# Fitting a helical minibinder to the Doc toxin

The site considered here on Doc (death on curing), a toxin from Alphaproteobacteria, poses a mixed chemical problem. Flexible, greasy methionines lie beside a loop with exposed backbone, and charged side chains surround both. Any protein that covers such a surface displaces water from polar and nonpolar groups alike.

Target sequence: MNKYSYRIRPQADADLDNHAQVIAGDNLEVALRLYDRAQETYEMLCEMPHMGVLHNSPKPELVAVRYLPIKDFLRYLVFYRITDRTIDIIRVLHSRMDRDGWL

Starting 77-residue binder: MKETLQHVLEVLVVTYPDDKDLVDFGKEMLKELRKVKTEEDLDKFRGILIDKAKEMLDKDNPQAQELIADFLAVASQ

Predicted complex (target, then binder):
């Protein structure tokens, strides 16, 4: 009732698809698990909205953006913002990507 | 419930590597969580988690305050 919900921006869905496609080239089972673990991570954020680290950026459009790794996939970071009890999933980026350039 | 708590605690430890208080809290709670085998064990763990989370709230650590409040809300369900 008083819990958060989440919404996935189209770009975050596309990010996840792209990452899964790269992984599937080597291992389809692992690629499928990425989707499951991402879902689990989004659901966990609804219970723990402030788990993610505040992203430190001078860009004003990135104020209050947070991030944390996907369960079991520590190189893949979920970027999100909290708005009116909604976890707004912005992007899913690999840790080696330039965060500010891609956000 | 145990899987969710394990997920949260593991993420905590890797997400805040430079916050010794949060890392120590996460590692201690993971050690205790490994002992949980039954629903009775889980209830006892929740009591331990609540006590340790309250200790963390007494510390002067603004980043931890919101996160620990989330932990307390989950543990009280």
């Amino acid at each position: 009732m008083n819990k958060y919900s989440y919404r996935i921006r189209p770009q975050a869905d596309a990010d996840l698809d792209n990452h899964a496609q790269v992984i599937a080239g080597d291992n389809l089972e692992v690629a499928l698990r990425l989707y499951d673990r991402a879902q689990e991570t989004y659901e966990m954020l609804c219970e723990m909205p402030h788990m993610g680290v505040l992203h430190n950026s001078p860009k004003p459009e990135l104020v209050a953006v947070r991030y944390l790794p996907i369960k079991d996939f520590l190189r893949y970071l979920v970027f999100y913002r909290i708005t009116d009890r909604t976890i707004d999933i912005i992007r899913v980026l690999h840790s080696r990507m330039d965060r500010d350039g891609w956000l | 419930m145990k899987e969710t708590l394990q997920h949260v605690l593991e993420v905590l430890v890797v997400t805040y590597p430079d916050d010794k208080d949060l890392v120590d809290f996460g590692k201690e709670m993971l050690k205790e969580l490994r002992k949980v085998k039954t629903e009775e064990d889980l209830d006892k763990f929740r009591g331990i988690l609540i006590d340790k989370a309250k200790e963390m709230l007494d510390k002067d650590n603004p980043q931890a305050q919101e996160l620990i409040a989330d932990f307390l809300a989950v543990a009280s369900q």

Every structure and binding outcome described here comes from computational prediction rather than measurement.

In the starting model, binder helix 1 lies across target Met44, Met48 and Met51. Binder Tyr16, just beyond that helix, meets the target loop at Met51 to Val53, while binder helix 4 runs along target Glu47 to Met51. Each mutation is made in the binder, on the best design so far, called the incumbent, and the mutant is judged against that design.

## The end of helix 4 and the end of helix 1

The mutant p.Val74Tyr is predicted to bind much more tightly than the start. Binder Val74 touches only target Glu47, whereas tyrosine lies against both Glu47 and Met48, although binder Phe71 eases away from that methionine. The broad ring probably covers surface that valine is too short to reach. This mutant becomes the incumbent.

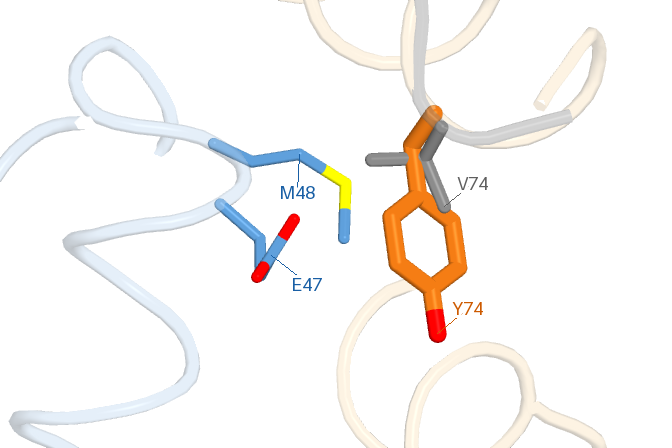
The mutation p.Val74Tyr beside target Glu47 and Met48, with the old side chain gray, the new one orange and target residues blue. In every panel, a dashed line is a polar contact in that particular model; only those that persist from model to model count as bonds in the text.

With p.Thr15Leu, predicted affinity is lower. Binder Thr15 rests on target Val53, and leucine extends that contact to target Gly52, Leu68 and Pro69. The added contacts do not explain the decline, a reminder that touching more of the target need not mean fitting it better. Threonine stays.

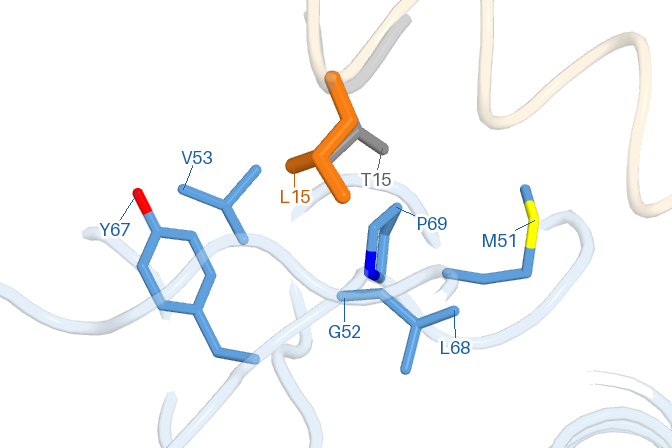
The mutation p.Thr15Leu with target Met51 to Val53 and Tyr67 to Pro69.

The calculation strongly disfavors p.Tyr74His. Where binder Tyr74 covers target Glu47 and Met48, the histidine mutant cannot be placed reliably on the target, so there are no new contacts to read. A smaller, more polar ring may be a poor cover for this patch, and tyrosine is kept.

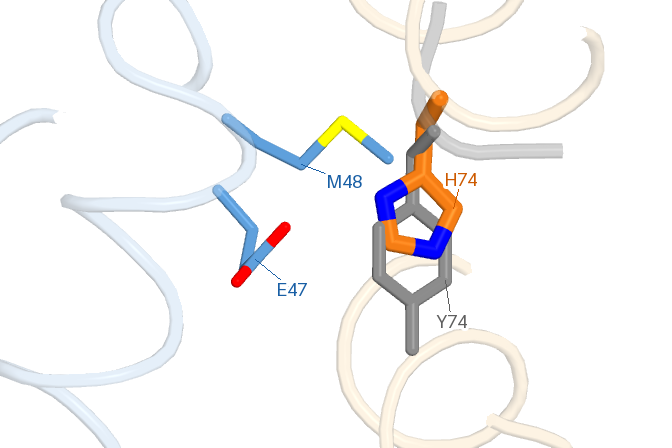
The mutation p.Tyr74His with target Glu47 and Met48.

## Around the target's histidine and methionine loop

The mutation p.Glu66His is predicted to weaken binding. Binder Glu66 leans on target His50 and forms a salt bridge with target Arg66, while histidine keeps only the His50 contact. The missing ion pair is the visible difference, but this mutant alone cannot separate its loss from the cost of placing a ring there.

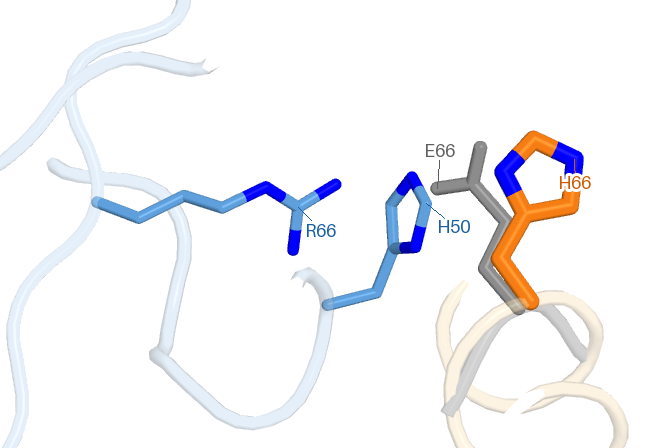
The mutation p.Glu66His with target His50 and Arg66.

The mutant p.Tyr16Ala is predicted to bind more weakly. Binder Tyr16 hydrogen-bonds to the backbone of target Met51 and Gly52 and nestles against Met51 and Val53. Alanine makes no lasting contact, presumably leaving this stretch of the target loop without its polar partner or its cover.

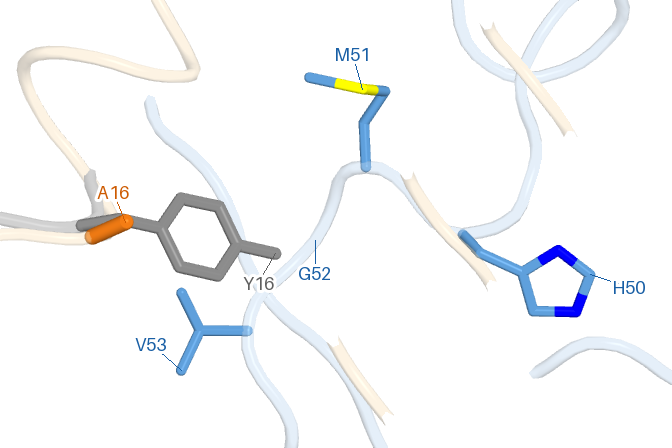
The mutation p.Tyr16Ala beside target His50, Met51, Gly52 and Val53.

Predicted affinity is lower for p.Val11Asn. Both side chains touch target Met51. Elsewhere, binder Phe71 regains target Met48, binder His7 leaves target Thr41, and binder Glu10 moves away from the similarly charged target Asp72. These mixed shifts settle little, but an amide is costly to remove from water, and contact with a methionine side chain probably does not repay that cost.

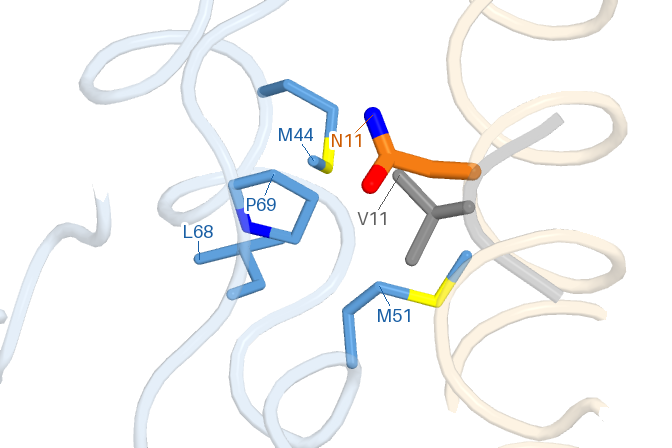
The mutation p.Val11Asn among target Met44, Met51, Leu68 and Pro69.

The mutation p.Glu66Gln leaves predicted affinity about the same. Glutamine still rests on target His50, and hydrogen bonds to target His50 and Arg66 take the place of the salt bridge. A negative charge therefore seems unnecessary here. With no gain, the incumbent keeps its glutamate.

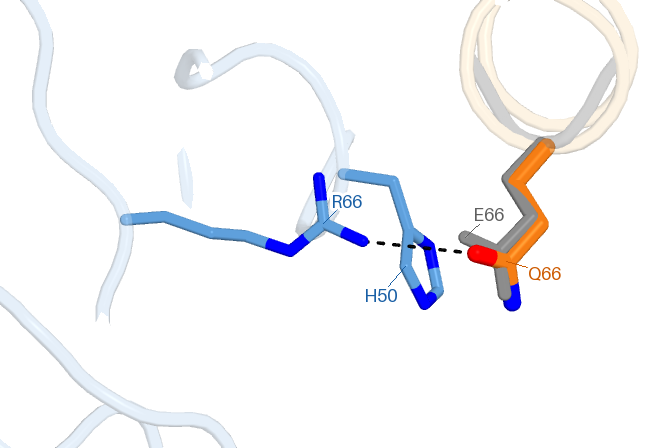
The mutation p.Glu66Gln with target His50 and Arg66.

The calculation is essentially indifferent to p.Glu66Asp. The shorter acid holds on to target His50 but loses the bridge to target Arg66, while binder Phe71 picks up target Met51. Since the bridge can go without an evident penalty, histidine's poorer result at this position more likely reflects its own shape or chemistry. Binder Glu66 again remains.

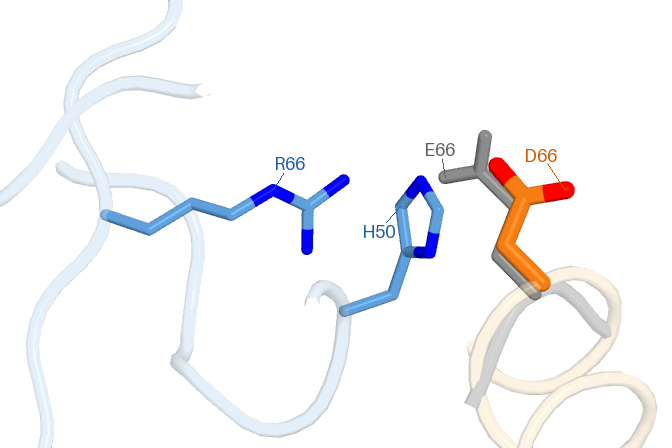
The mutation p.Glu66Asp with target His50 and Arg66.

For p.Leu67Val, predicted binding is roughly unchanged. Valine touches target Met51 as leucine does. Around it, binder Phe71 gains target Met48, binder Val11 loses target Met51, and binder Glu10 draws away from target Asp72. A smaller hydrocarbon appears adequate here, though it does not displace the incumbent.

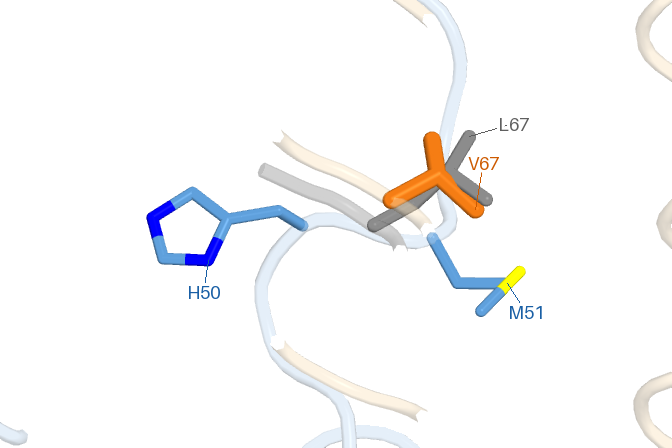
The mutation p.Leu67Val next to target His50 and Met51.

The mutant p.Asp70Thr is predicted to bind far more weakly. Binder Asp70 sits against target Met48 and His50 and hydrogen-bonds to both the backbone and the side chain of that histidine. With threonine, no trustworthy arrangement of the complex emerges. A hydroxyl on a branched side chain probably cannot reproduce the bonding geometry of a carboxylate.

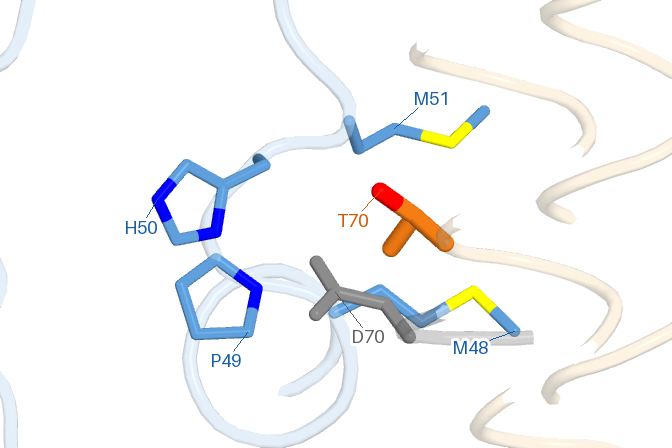
The mutation p.Asp70Thr with target Met48, Pro49, His50 and Met51.

The calculation disfavors p.Leu12Ser. Binder Leu12 presses against target Met51, which serine only grazes. Binder Glu10 also ends up farther from target Asp72, but any relief of repulsion is not enough to compensate. The likely cost is the loss of part of the nonpolar wall around the methionine.

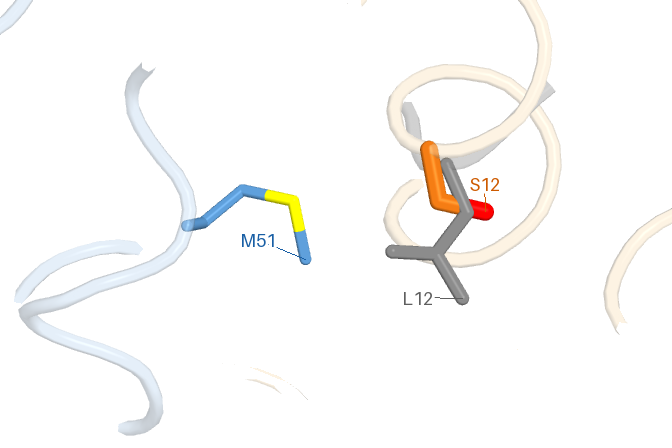
The mutation p.Leu12Ser beside target Met51.

## The start of helix 1

The mutation p.Glu3Ser is predicted to strengthen binding. Binder Glu3 has no persistent partner, whereas serine hydrogen-bonds to target Lys71. Binder His7 gives up target Met44 and gains hydrogen bonds to the backbone of target Pro69 and Lys71, and binder Val11 now reaches Pro69. The benefit may come from this resettling of the helix as much as from the serine's own bond. The new incumbent carries both Ser3 and Tyr74.

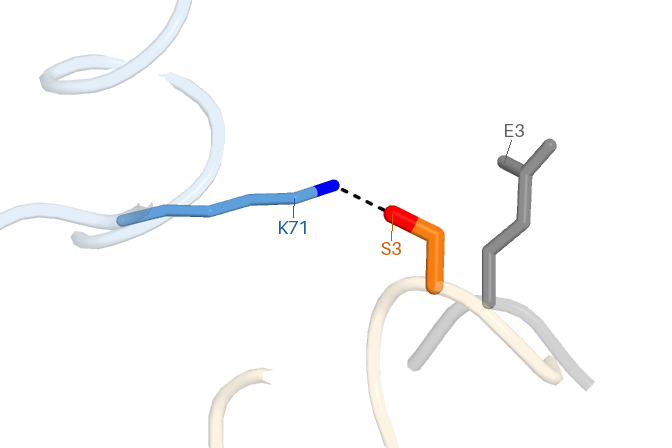
The mutation p.Glu3Ser with target Lys71.

## The loop backbone and the methionine patch

With p.Leu67Ser, predicted affinity is lower. Serine keeps leucine's contact with target Met51 and adds hydrogen bonds to the backbone of target His50 and Met51. However, binder His7 loses its bonds to the target backbone, and binder Thr15 loses a contact with target Tyr67. Given that valine is tolerated, this position seems to value nonpolar bulk over extra hydrogen bonds.

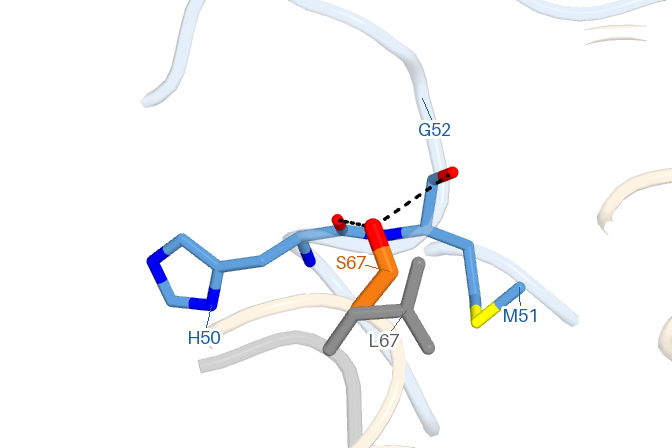
The mutation p.Leu67Ser with target His50, Met51 and Gly52.

The mutant p.Tyr16Phe is disfavored by the calculation. In this incumbent, binder Tyr16 hydrogen-bonds to the backbone of target Met51, Gly52 and Val53. Phenylalanine still lies on Val53 but makes none of those bonds, and binder Thr15 parts from target Tyr67. Because the side chains differ only by a hydroxyl, the comparison points to that group as a contributor.

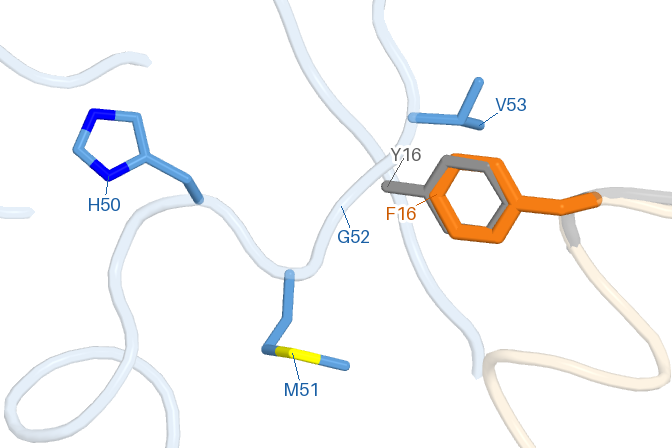
The mutation p.Tyr16Phe beside target His50 to Val53.

Predicted binding is much weaker for p.Tyr16Ile. Isoleucine likewise keeps target Val53, forfeits tyrosine's backbone bonds and costs binder Thr15 its contact with target Tyr67. The contacts do not explain why the penalty is so large. Since even alanine cost less, albeit in an earlier incumbent, the branched side chain may fit the binder's loop poorly.

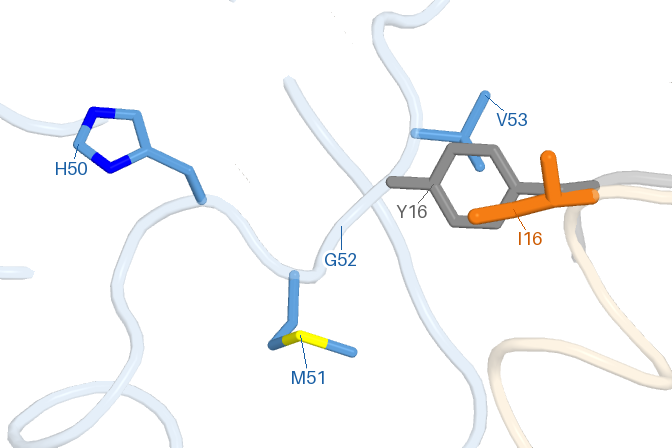
The mutation p.Tyr16Ile beside target His50 to Val53.

The mutation p.Val8Trp is predicted to weaken binding. Binder Val8 fits among target Met44, Met48 and Met51, while tryptophan misses Met44. Binder His7 and Phe71 gain methionine contacts, but binder Tyr16 loses its bonds to target Met51 and Gly52, and binder Thr15 leaves target Tyr67. The bulky indole plausibly shifts helix 1, with consequences at its far end.

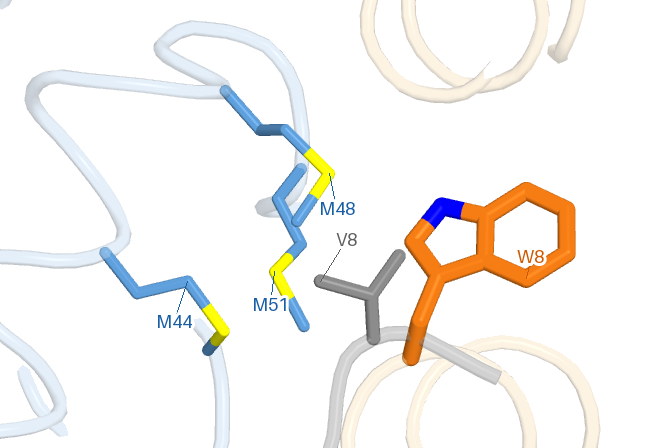
The mutation p.Val8Trp among target Met44, Met48 and Met51.

For p.Asp70Ser, predicted affinity is far lower. The incumbent's aspartate grips target His50 through backbone and side chain, whereas the serine mutant gives a complex too uncertain to interpret. Serine lacks threonine's branch yet fares similarly, which suggests that the shared problem is the missing carboxylate.

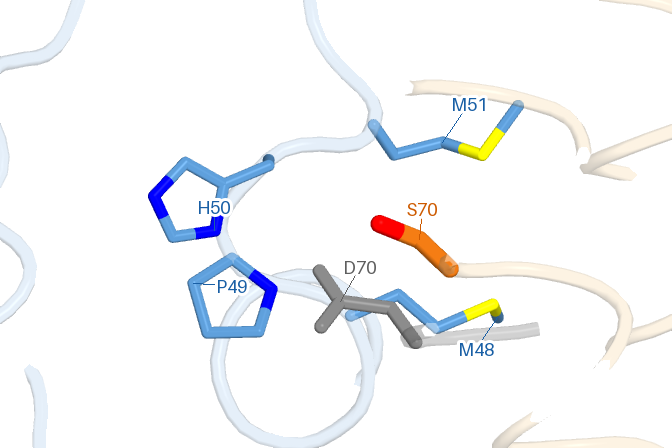
The mutation p.Asp70Ser with target Met48, Pro49, His50 and Met51.

The calculation favors p.Phe71Ile. Binder Phe71 only brushes target Met48, while isoleucine settles against target Met51, although binder Thr15 loses target Tyr67. A compact aliphatic side chain seems to fit beside the methionine better than a flat ring does. Ile71 joins Ser3 and Tyr74 in the incumbent.

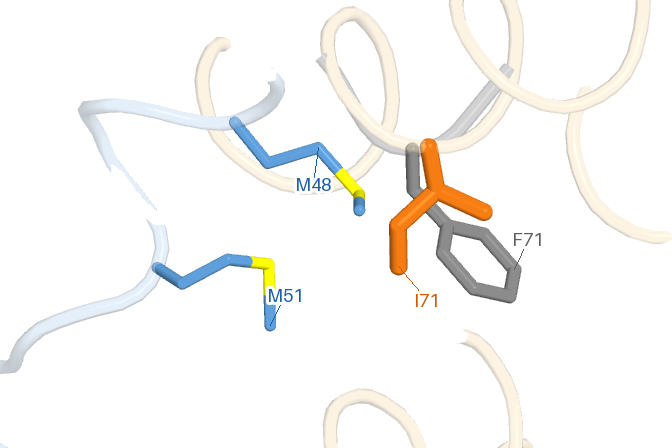
The mutation p.Phe71Ile with target Met48 and Met51.

Made in this incumbent, the mutant p.Val11Asn is predicted to bind more weakly. Binder Val11 contacts target Met51, Leu68 and Pro69, and asparagine trades that packing for a hydrogen bond to the Met51 backbone. Binder His7 returns to target Met44 and loses its bonds to target Pro69 and Lys71, while binder Tyr16 loses its bond to target Val53. The same outcome in two backgrounds supports a nonpolar preference here, and valine stays.

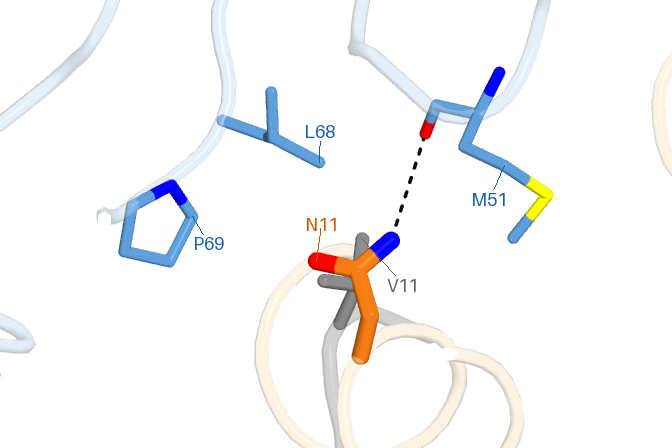
The mutation p.Val11Asn with target Met51, Leu68 and Pro69.

## The whole interface

The best design overall is p.Glu3Ser + p.Phe71Ile + p.Val74Tyr. It is predicted to bind much more tightly than the start, and its interface is modelled with confidence.

Final binder sequence: MKSTLQHVLEVLVVTYPDDKDLVDFGKEMLKELRKVKTEEDLDKFRGILIDKAKEMLDKDNPQAQELIADILAYASQ

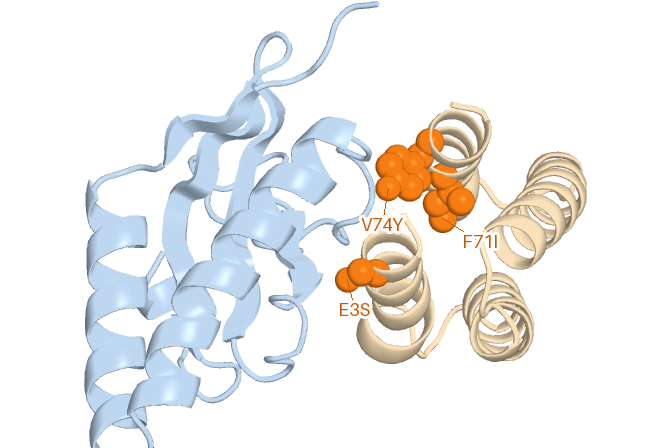
The final complex, with the target pale blue, the binder pale orange and the side chains that differ from the start as orange spheres.

The predictions favor a binder that surrounds target Met51 with moderately sized aliphatic side chains, here Val8, Val11, Leu12, Leu67 and Ile71, with valine also acceptable at position 67. Beside this cluster, they strongly prefer tyrosine to valine or histidine at binder position 74, over target Glu47 and Met48.

They also favor particular polar partners for the target's loops. Binder Asp70 supplies a carboxylate to target His50, and binder Tyr16 offers a ring and a hydroxyl to target Met51 through Val53. A small serine at binder position 3 suits target Lys71 better than glutamate, despite glutamate's complementary charge. Binder position 66 is more permissive, accepting glutamate, glutamine or aspartate, though not histidine.

The changes to avoid, by these calculations, are polar substitutions at binder positions 11, 12 and 67, added bulk such as tryptophan at 8 or leucine at 15, and replacement of binder Tyr16 or Asp70. A new contact or hydrogen bond is best judged together with what the rest of the modelled interface gives up to accommodate it.